# Designing a minibinder against a YlbF family regulator

How does a small protein grip a helical surface where oily and charged side chains lie side by side? This site on a YlbF family regulator from Bacillota mixes methionines and aromatic rings with arginines and aspartate, and any polar group that a binder covers must be compensated for the water it loses.

The target sequence: MDAILQMTQELAYKLQSDSRFIRVQLAQSAADQDEQLQKMIEEFNLKRAELSEEMAKEDREEAKIQRLDAEIREIYTKAMENENMKAYREAKDELDRLVSQMVTILTASARGEDPDSVQESGCGSSCAGCAGCH

The starting binder, 79 residues long: NSALSEAEREVMFEYKDLLLYVVGFLQGAMFIPAKQVAEEGEDLVEMIDDLYARTRSPEMKRRLRSLRRAVLAAVRKRQ

The predicted pose of the binder on its target:
């Protein structure tokens, strides 16, 4: 295997041992075991499916579409207030920032730029707002 | 010129429906399997590209490009 690829594999192993990666794994597990959160996620997905079905009807009811849209947004807001969901989002945002910095450094280096001068300019640099892109 | 043709009014109505699909998709992208995110995202991109080809409005084109970027970003995040 190429020496650069060997170093990349070593980096990948270190990433999977990094506390930021481990925190995501732990937060994911806690969220998966949170029955209230999982019920909210299930209801959210069922309401999305119901909305999509109504929107596809020839005789669709606009009032029902508006009601379902509002209910979906309310469930989403409540899910985002869940402590396990908040912990997951925070851990994921931190890990995503690290990965974004790594990609930026490598991409700039491939273009011949000085790795030490790379600015943090990747998309989603304010990762707390990724779910708030809307 | 702000006058709207019948064709552009139709695009605006379809855009409103598309926006509901996209908002729900972006909110749900963390809740569903990554494979399903990729499949839904591909369908949304196709709908976006269809409207993009049909509109003459530079503002509508800018809005559609923005939605397209958001959808693709959500798909990439789950890969």
């Amino acid at each position: 295997m190429d020496a650069i690829l060997q170093m990349t594999q070593e980096l990948a192993y270190k990433l999977q041992s990094d506390s930021r990666f481990i925190r995501v794994q732990l937060a994911q597990s806690a969220a998966d075991q949170d029955e209230q959160l999982q019920k909210m996620i299930e209801e959210f997905n069922l309401k999305r499916a119901e909305l999509s079905e109504e929107m596809a009807k020839e005789d669709r009811e606009e009032a029902k579409i508006q009601r379902l849209d509002a209910e979906i947004r309310e469930i989403y807001t409540k899910a985002m207030e869940n402590e396990n969901m908040k912990a997951y989002r925070e851990a994921k945002d931190e890990l995503d920032r690290l990965v974004s910095q790594m990609v930026t450094i490598l991409t700039a280096s491939a273009r011949g730029e000085d790795p030490d001068s790379v600015q943090e300019s990747g998309c989603g640099s304010s990762c707390a707002g990724c779910a708030g892109c809307h | 010129n702000s006058a709207l043709s019948e064709a552009e009014r139709e695009v605006m109505f379809e855009y409103k429906d598309l926006l509901l699909y996209v908002v729900g998709f972006l909110q749900g992208a963390m809740f569903i399997p990554a494979k399903q995110v990729a499949e839904e995202g591909e369908d949304l991109v196709e709908m976006i590209d269809d409207l993009y080809a049909r509109t003459r409005s530079p503002e509508m084109k800018r809005r559609l490009r923005s939605l397209r970027r958001a959808v693709l970003a959500a798909v990439r995040k789950r890969q």

All structures and binding effects described here are computed, and none is measured. Each trial edits the binder, starting from the best design so far.

1. Suppose we change aspartate 17 to glutamate in helix 2 and glutamate 40 to asparagine in helix 3. The old residues form salt bridges with the target's Arg60 and Arg48, respectively, and Asp17 also touches the target's Met55. Would the pair be worth keeping? No, predicted binding declines sharply, and no reliable bound arrangement emerges. Lengthening one acid and neutralizing the other may disturb both bridges, though their effects cannot be separated.

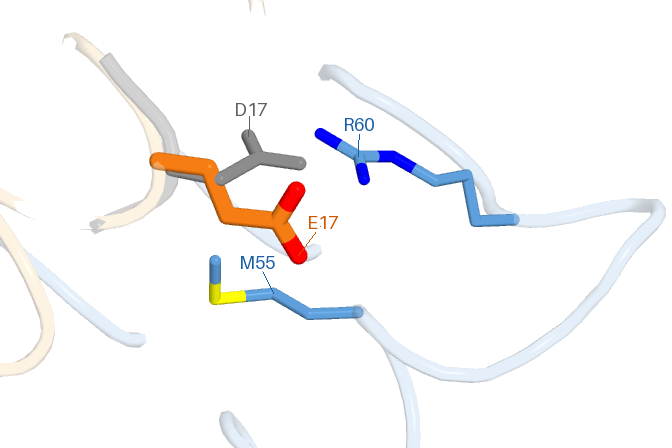
Aspartate 17 to glutamate is overlaid on the earlier pose, with the old side chain gray, the new one orange, and the target's Met55 and Arg60 blue. In every panel, a dashed line is a polar contact in that particular model; some don't hold up in repeat predictions, and the text doesn't count them.

2. The binder's Phe31, in helix 2, nestles among the target's Ile41, Phe44, Tyr76, Met80 and Met85. Which direction does binding move if we change phenylalanine 31 to asparagine? Steeply downward, in the prediction, and the binder's placement becomes uncertain. A small polar amide probably cannot replace a broad ring in such a hydrophobic pocket.

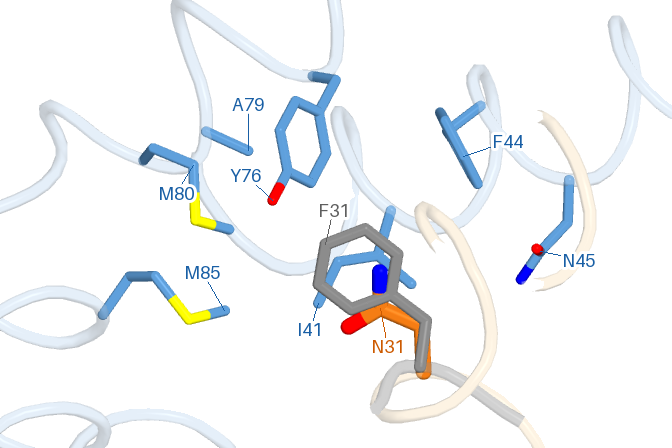
Phenylalanine 31 to asparagine is overlaid among the target's Ile41, Phe44, Tyr76, Met80 and Met85.

3. Now take phenylalanine 31 to histidine, in that same pocket, with glutamate 40 to aspartate, at the bridge to the target's Arg48. Does this undermine what the best design so far does well? Yes, predicted binding suffers badly, leaving no dependable picture of the complex. Histidine offers a smaller, more polar ring and aspartate a shorter reach, so either could be responsible.

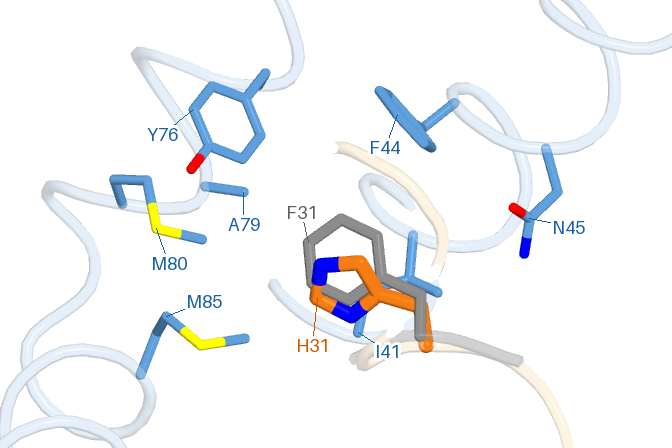
Phenylalanine 31 to histidine is overlaid beside the target's Ile41, Phe44, Tyr76, Met80 and Met85.

4. The binder's Asp17 meets the target's Met55 and Arg60, while its Gln27, further along helix 2, rests against the target's Phe44 and Tyr76. If we change aspartate 17 to asparagine and glutamine 27 to aspartate, should we expect improvement? No, expect a large decline, with no clear docking position. Plausible causes are the lost charge opposite Arg60 and a very short acid placed against aromatic rings.

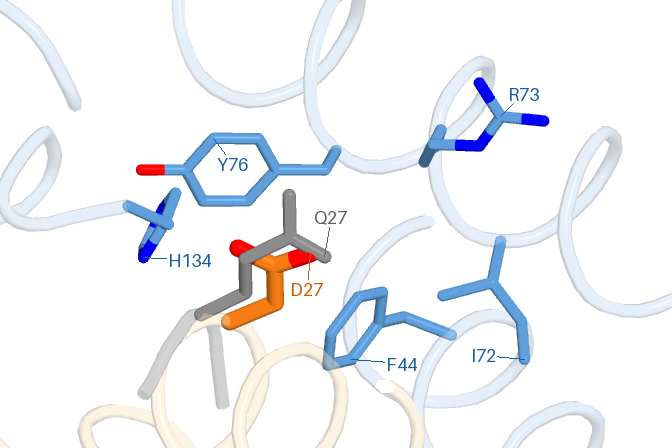
Glutamine 27 to aspartate is overlaid near the target's Phe44, Ile72, Arg73 and Tyr76.

5. Consider leucine 20 to lysine with leucine 26 to phenylalanine, both in helix 2. Leu20 touches the target's Met55, and Leu26 has no regular partner on the target. Is this an improvement or a regression? A large predicted regression, and the binder cannot be placed with confidence. Lysine may bring charge into a nonpolar contact, or the new ring may disturb the binder's own packing.

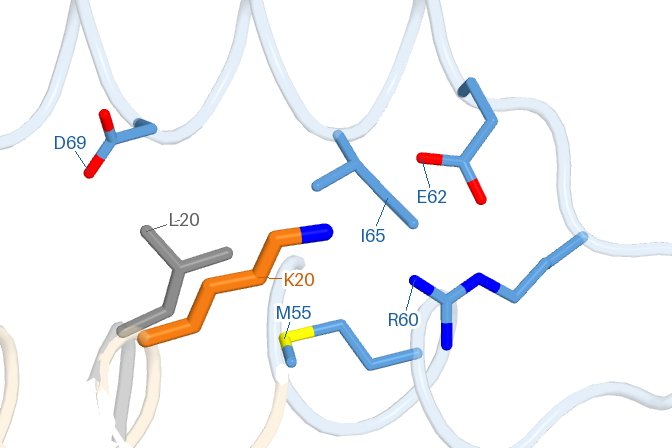
Leucine 20 to lysine is overlaid near the target's Met55, Arg60, Ile65 and Asp69.

6. What about leucine 26 to lysine, at a position without lasting target contact, and glutamine 27 to tryptophan, against the target's Phe44 and Tyr76? Would these be worth adopting? No, computed binding falls a long way, and the resulting geometry is unreliable. Tryptophan may be too bulky here, although losing the binder's Leu26 could matter as much.

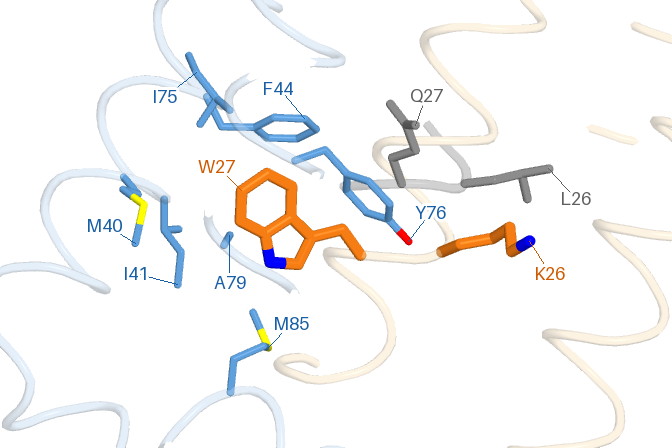
Glutamine 27 to tryptophan and leucine 26 to lysine appear with the target's Ile41, Phe44, Tyr76 and Met85.

7. The binder's Tyr21, in helix 2, lies over the target's Ser52 and Met55. Where does binding go with tyrosine 21 to tryptophan, plus glutamine 27 to glutamate beside the target's Phe44 and Tyr76? It is predicted to go far down, without a convincing complex. The larger ring may fit poorly, or the new charge may be costly in this design, and the trial cannot say which.

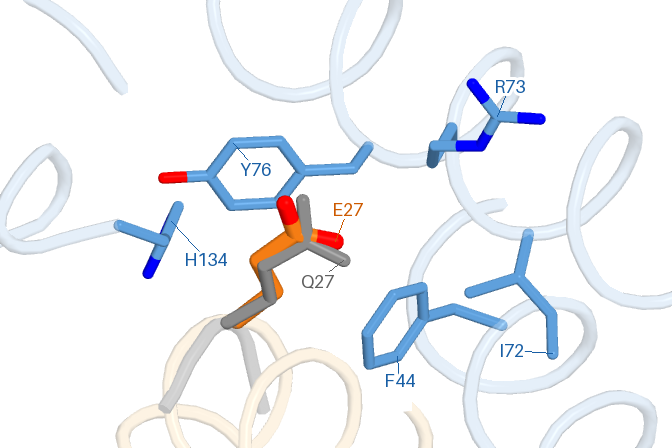
Glutamine 27 to glutamate is overlaid beside the target's Phe44, Ile72, Arg73 and Tyr76.

8. Take leucine 26 to asparagine and glutamine 27 to threonine, where only the glutamine holds steady contacts, with the target's Phe44 and Tyr76. Do these edits undermine the best design so far? Yes, modelled binding is much weaker, and the binder finds no settled position. Both new residues favor helices less than the old ones, so helix 2 itself may suffer.

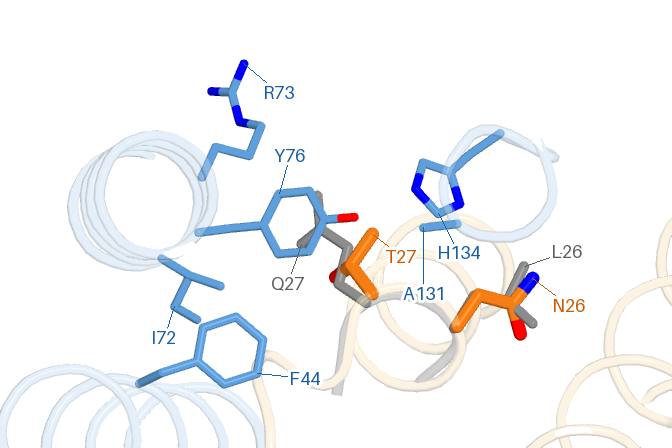
Glutamine 27 to threonine and leucine 26 to asparagine are overlaid near the target's Phe44, Arg73 and Tyr76.

9. The binder's Ala3 sits in a loop with no steady target contact, and its Gly24, in helix 2, makes a backbone hydrogen bond with the target's Arg48. With alanine 3 to phenylalanine and glycine 24 to isoleucine, should we expect improvement? Yes, a large one is expected, and both edits carry forward. Ile24 lies against the target's Arg48 and Leu51. Elsewhere the binder's Leu20 also reaches Leu51, and its Lys77 gains a salt bridge to the target's Asp93. Phe3 finds no steady partner, so isoleucine, filling space and perhaps firming the helix, is the likelier contributor, though it is not tested alone.

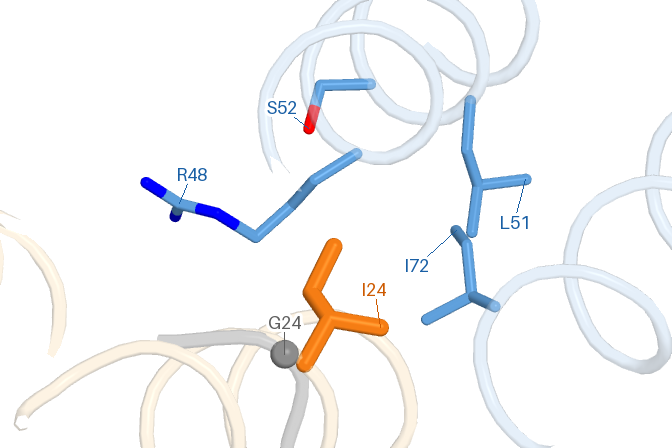
Glycine 24 to isoleucine appears with the target's Arg48, Leu51, Ser52 and Ile72.

10. Which way does binding move with glutamine 27 to leucine alone, replacing the amide that rests on the target's Phe44 and Tyr76? Upward, by prediction, and the edit joins the best design so far. Leu27 leans on the target's Tyr76. It gains no new partner, so the benefit probably comes from a better chemical match: leucine covers an aromatic surface without stripping water from a polar group.

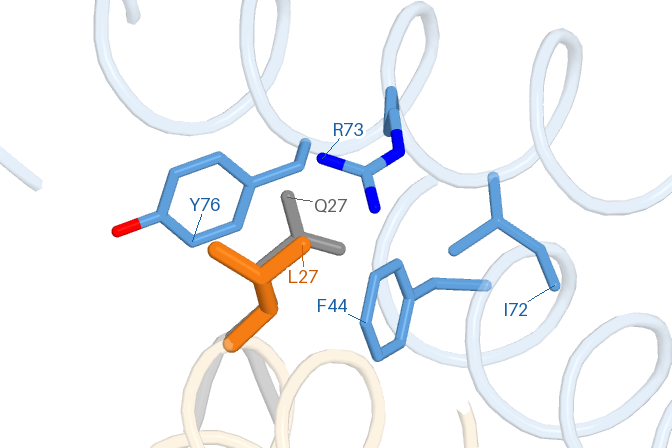
Glutamine 27 to leucine appears with the target's Phe44, Ile72, Arg73 and Tyr76.

11. The binder's Leu20 touches the target's Met55, and its Phe31 now contacts the target's Ala79 along with the rest of the pocket. Does leucine 20 to threonine with phenylalanine 31 to leucine undermine the best design so far? Yes, predicted binding declines. Thr20 still meets Met55, and Leu31 keeps the target's Ile41, Phe44, Met80 and Met85 but loses Tyr76 and Ala79. The binder's Met30 also parts from the target's Met80 and Met85. Leucine seems to underfill the pocket, though threonine may share the blame.

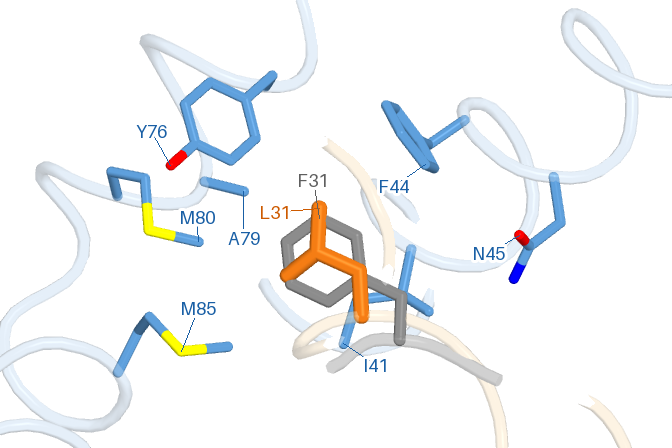
Phenylalanine 31 to leucine appears among the target's Ile41, Phe44, Tyr76, Ala79, Met80 and Met85.

12. The binder's Met30, in helix 2, stretches across the target's Met80, Met85, Tyr88 and Arg89. If we change methionine 30 to isoleucine and, in the neighboring pocket, phenylalanine 31 to tyrosine, should the binder improve? No, expect a steep decline, with no trustworthy bound structure. Branched isoleucine may lack methionine's reach, and tyrosine may bury a hydroxyl without a partner.

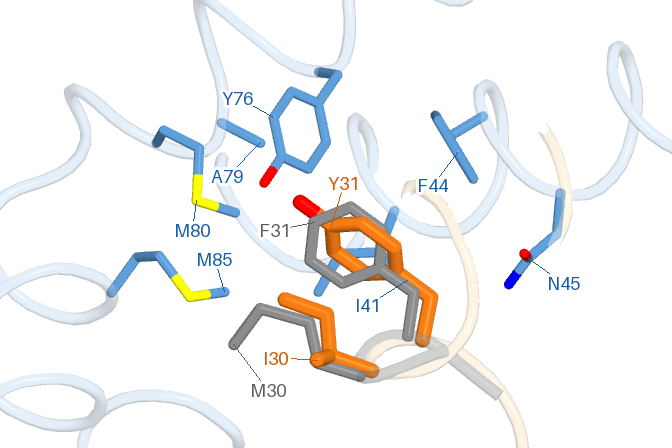
Phenylalanine 31 to tyrosine and methionine 30 to isoleucine are overlaid near the target's Phe44, Tyr76, Met80 and Met85.

13. Pair phenylalanine 31 to tyrosine, in the hydrophobic pocket, with leucine 20 to methionine, against the target's Met55. Is that an improvement or a regression? A severe predicted regression, with the docking again unresolved. Tyrosine is common to this trial and the previous one, which casts suspicion on its hydroxyl without isolating it.

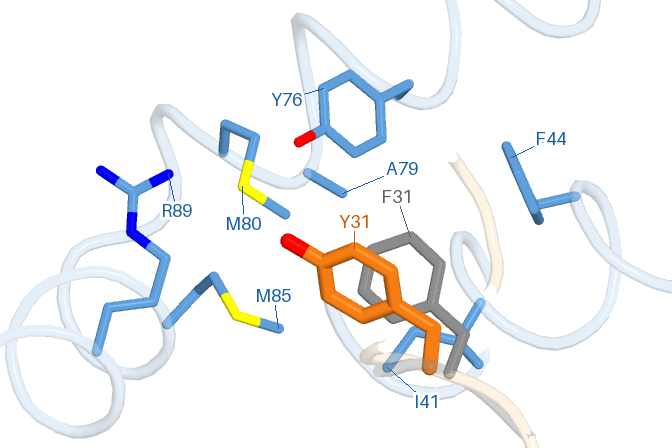
Phenylalanine 31 to tyrosine is overlaid among the target's Ile41, Phe44, Tyr76, Met80 and Met85.

14. The binder's Phe13, in a loop, has no consistent target contact, while its Lys77, in helix 4, forms a salt bridge with the target's Asp96. Would phenylalanine 13 to tyrosine and lysine 77 to alanine be worth keeping? Not especially; predicted binding barely changes, and neither is kept. Tyr13 stays unengaged, and Ala77 only grazes the target's Lys92. The lost bridge apparently contributes little, as is common for ion pairs exposed to water.

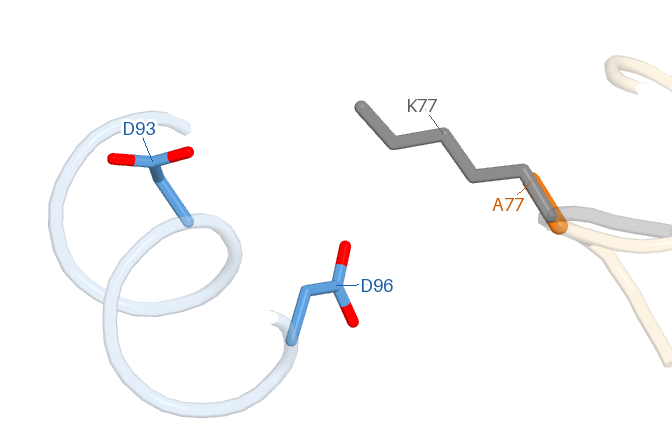
Lysine 77 to alanine appears with the target's Asp93 and Asp96.

15. Next come leucine 4 to valine, in the opening loop, and glutamate 8 to alanine, in helix 1. Neither old residue holds on to the target. Which direction does binding move? Upward in the prediction, so both edits carry forward. Val4 merely brushes the target's Ser52, and Ala8 its Ala56. The binder's Phe3, however, now settles against the target's Arg48 and Ser52, with a backbone hydrogen bond to the serine. The smaller side chains may together let this segment approach more closely.

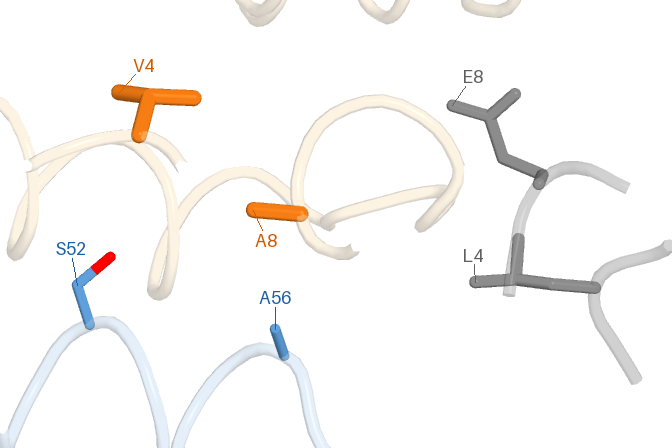
Glutamate 8 to alanine and leucine 4 to valine appear near the target's Ser52 and Ala56, with the old binder overlaid on the new pose.

16. The binder's Phe3 meets the target's Arg48 and Ser52, and its Leu27 meets the target's Phe44 and Tyr76. Does phenylalanine 3 to tyrosine with leucine 27 to glutamate undermine the best design so far? No, predicted binding keeps pace, though the edits are not adopted. Tyr3 preserves the loop's contacts, while Glu27 keeps Tyr76, leaves Phe44 and forms a salt bridge with the target's Arg73. The binder's Ile24 picks up Phe44, and its Leu20 and Met30 lose the target's Asp69 and Met80, respectively. The gains plausibly offset the losses.

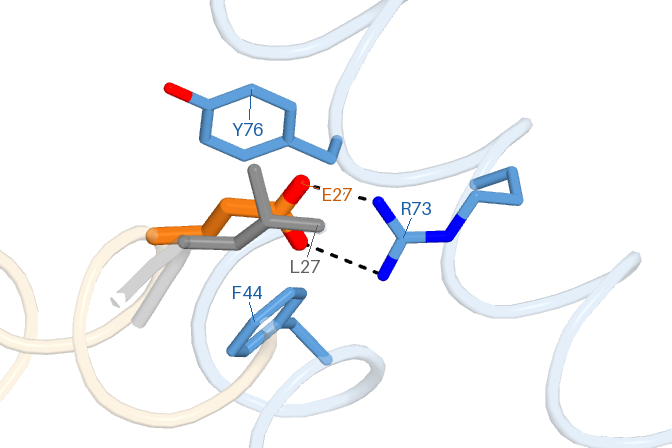
Leucine 27 to glutamate appears with the target's Phe44, Arg73 and Tyr76.

The best design overall combines alanine 3 to phenylalanine, leucine 4 to valine, glutamate 8 to alanine, glycine 24 to isoleucine and glutamine 27 to leucine. It is predicted to bind far better than the starting design, with a confidently modelled interface.

Its sequence: NSFVSEAAREVMFEYKDLLLYVVIFLLGAMFIPAKQVAEEGEDLVEMIDDLYARTRSPEMKRRLRSLRRAVLAAVRKRQ

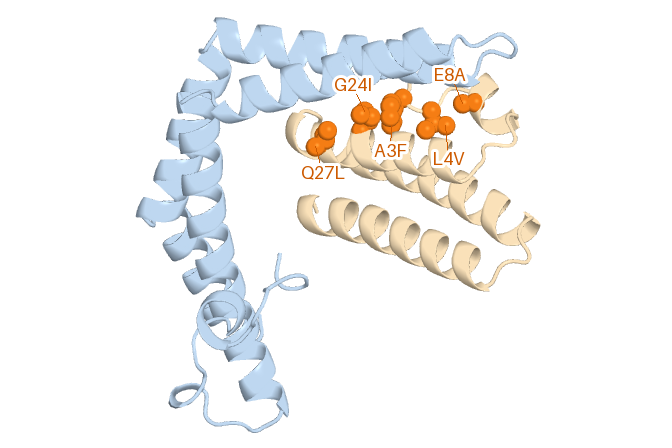
The final complex shows the target in pale blue and the binder in pale orange, with side chains that differ from the start as orange spheres.

So what does this target want from a binder? The predictions favor a largely hydrophobic face on helix 2, with phenylalanine at position 31 in the pocket formed by the target's Ile41, Phe44, Tyr76, Met80 and Met85. Every variant that replaces this ring fares worse, although only asparagine is tested alone. They also favor isoleucine at 24 and leucine at 27, where glutamate can be tolerated when it reaches the target's Arg73. The binder's Met30 extends this face at one end, and its Leu20 and Tyr21 cover the target's Met55 at the other.

Around that face, the favored design keeps Asp17 and Glu40 opposite the target's Arg60 and Arg48, and has an aromatic ring at position 3 with small residues at 4 and 8, though all this evidence comes from paired edits. The binder's Lys77 appears dispensable. The predictions argue against smaller or more polar residues at 31 and, less certainly, against disturbing the two acids, replacing Leu26, or putting very bulky or short polar side chains at 27.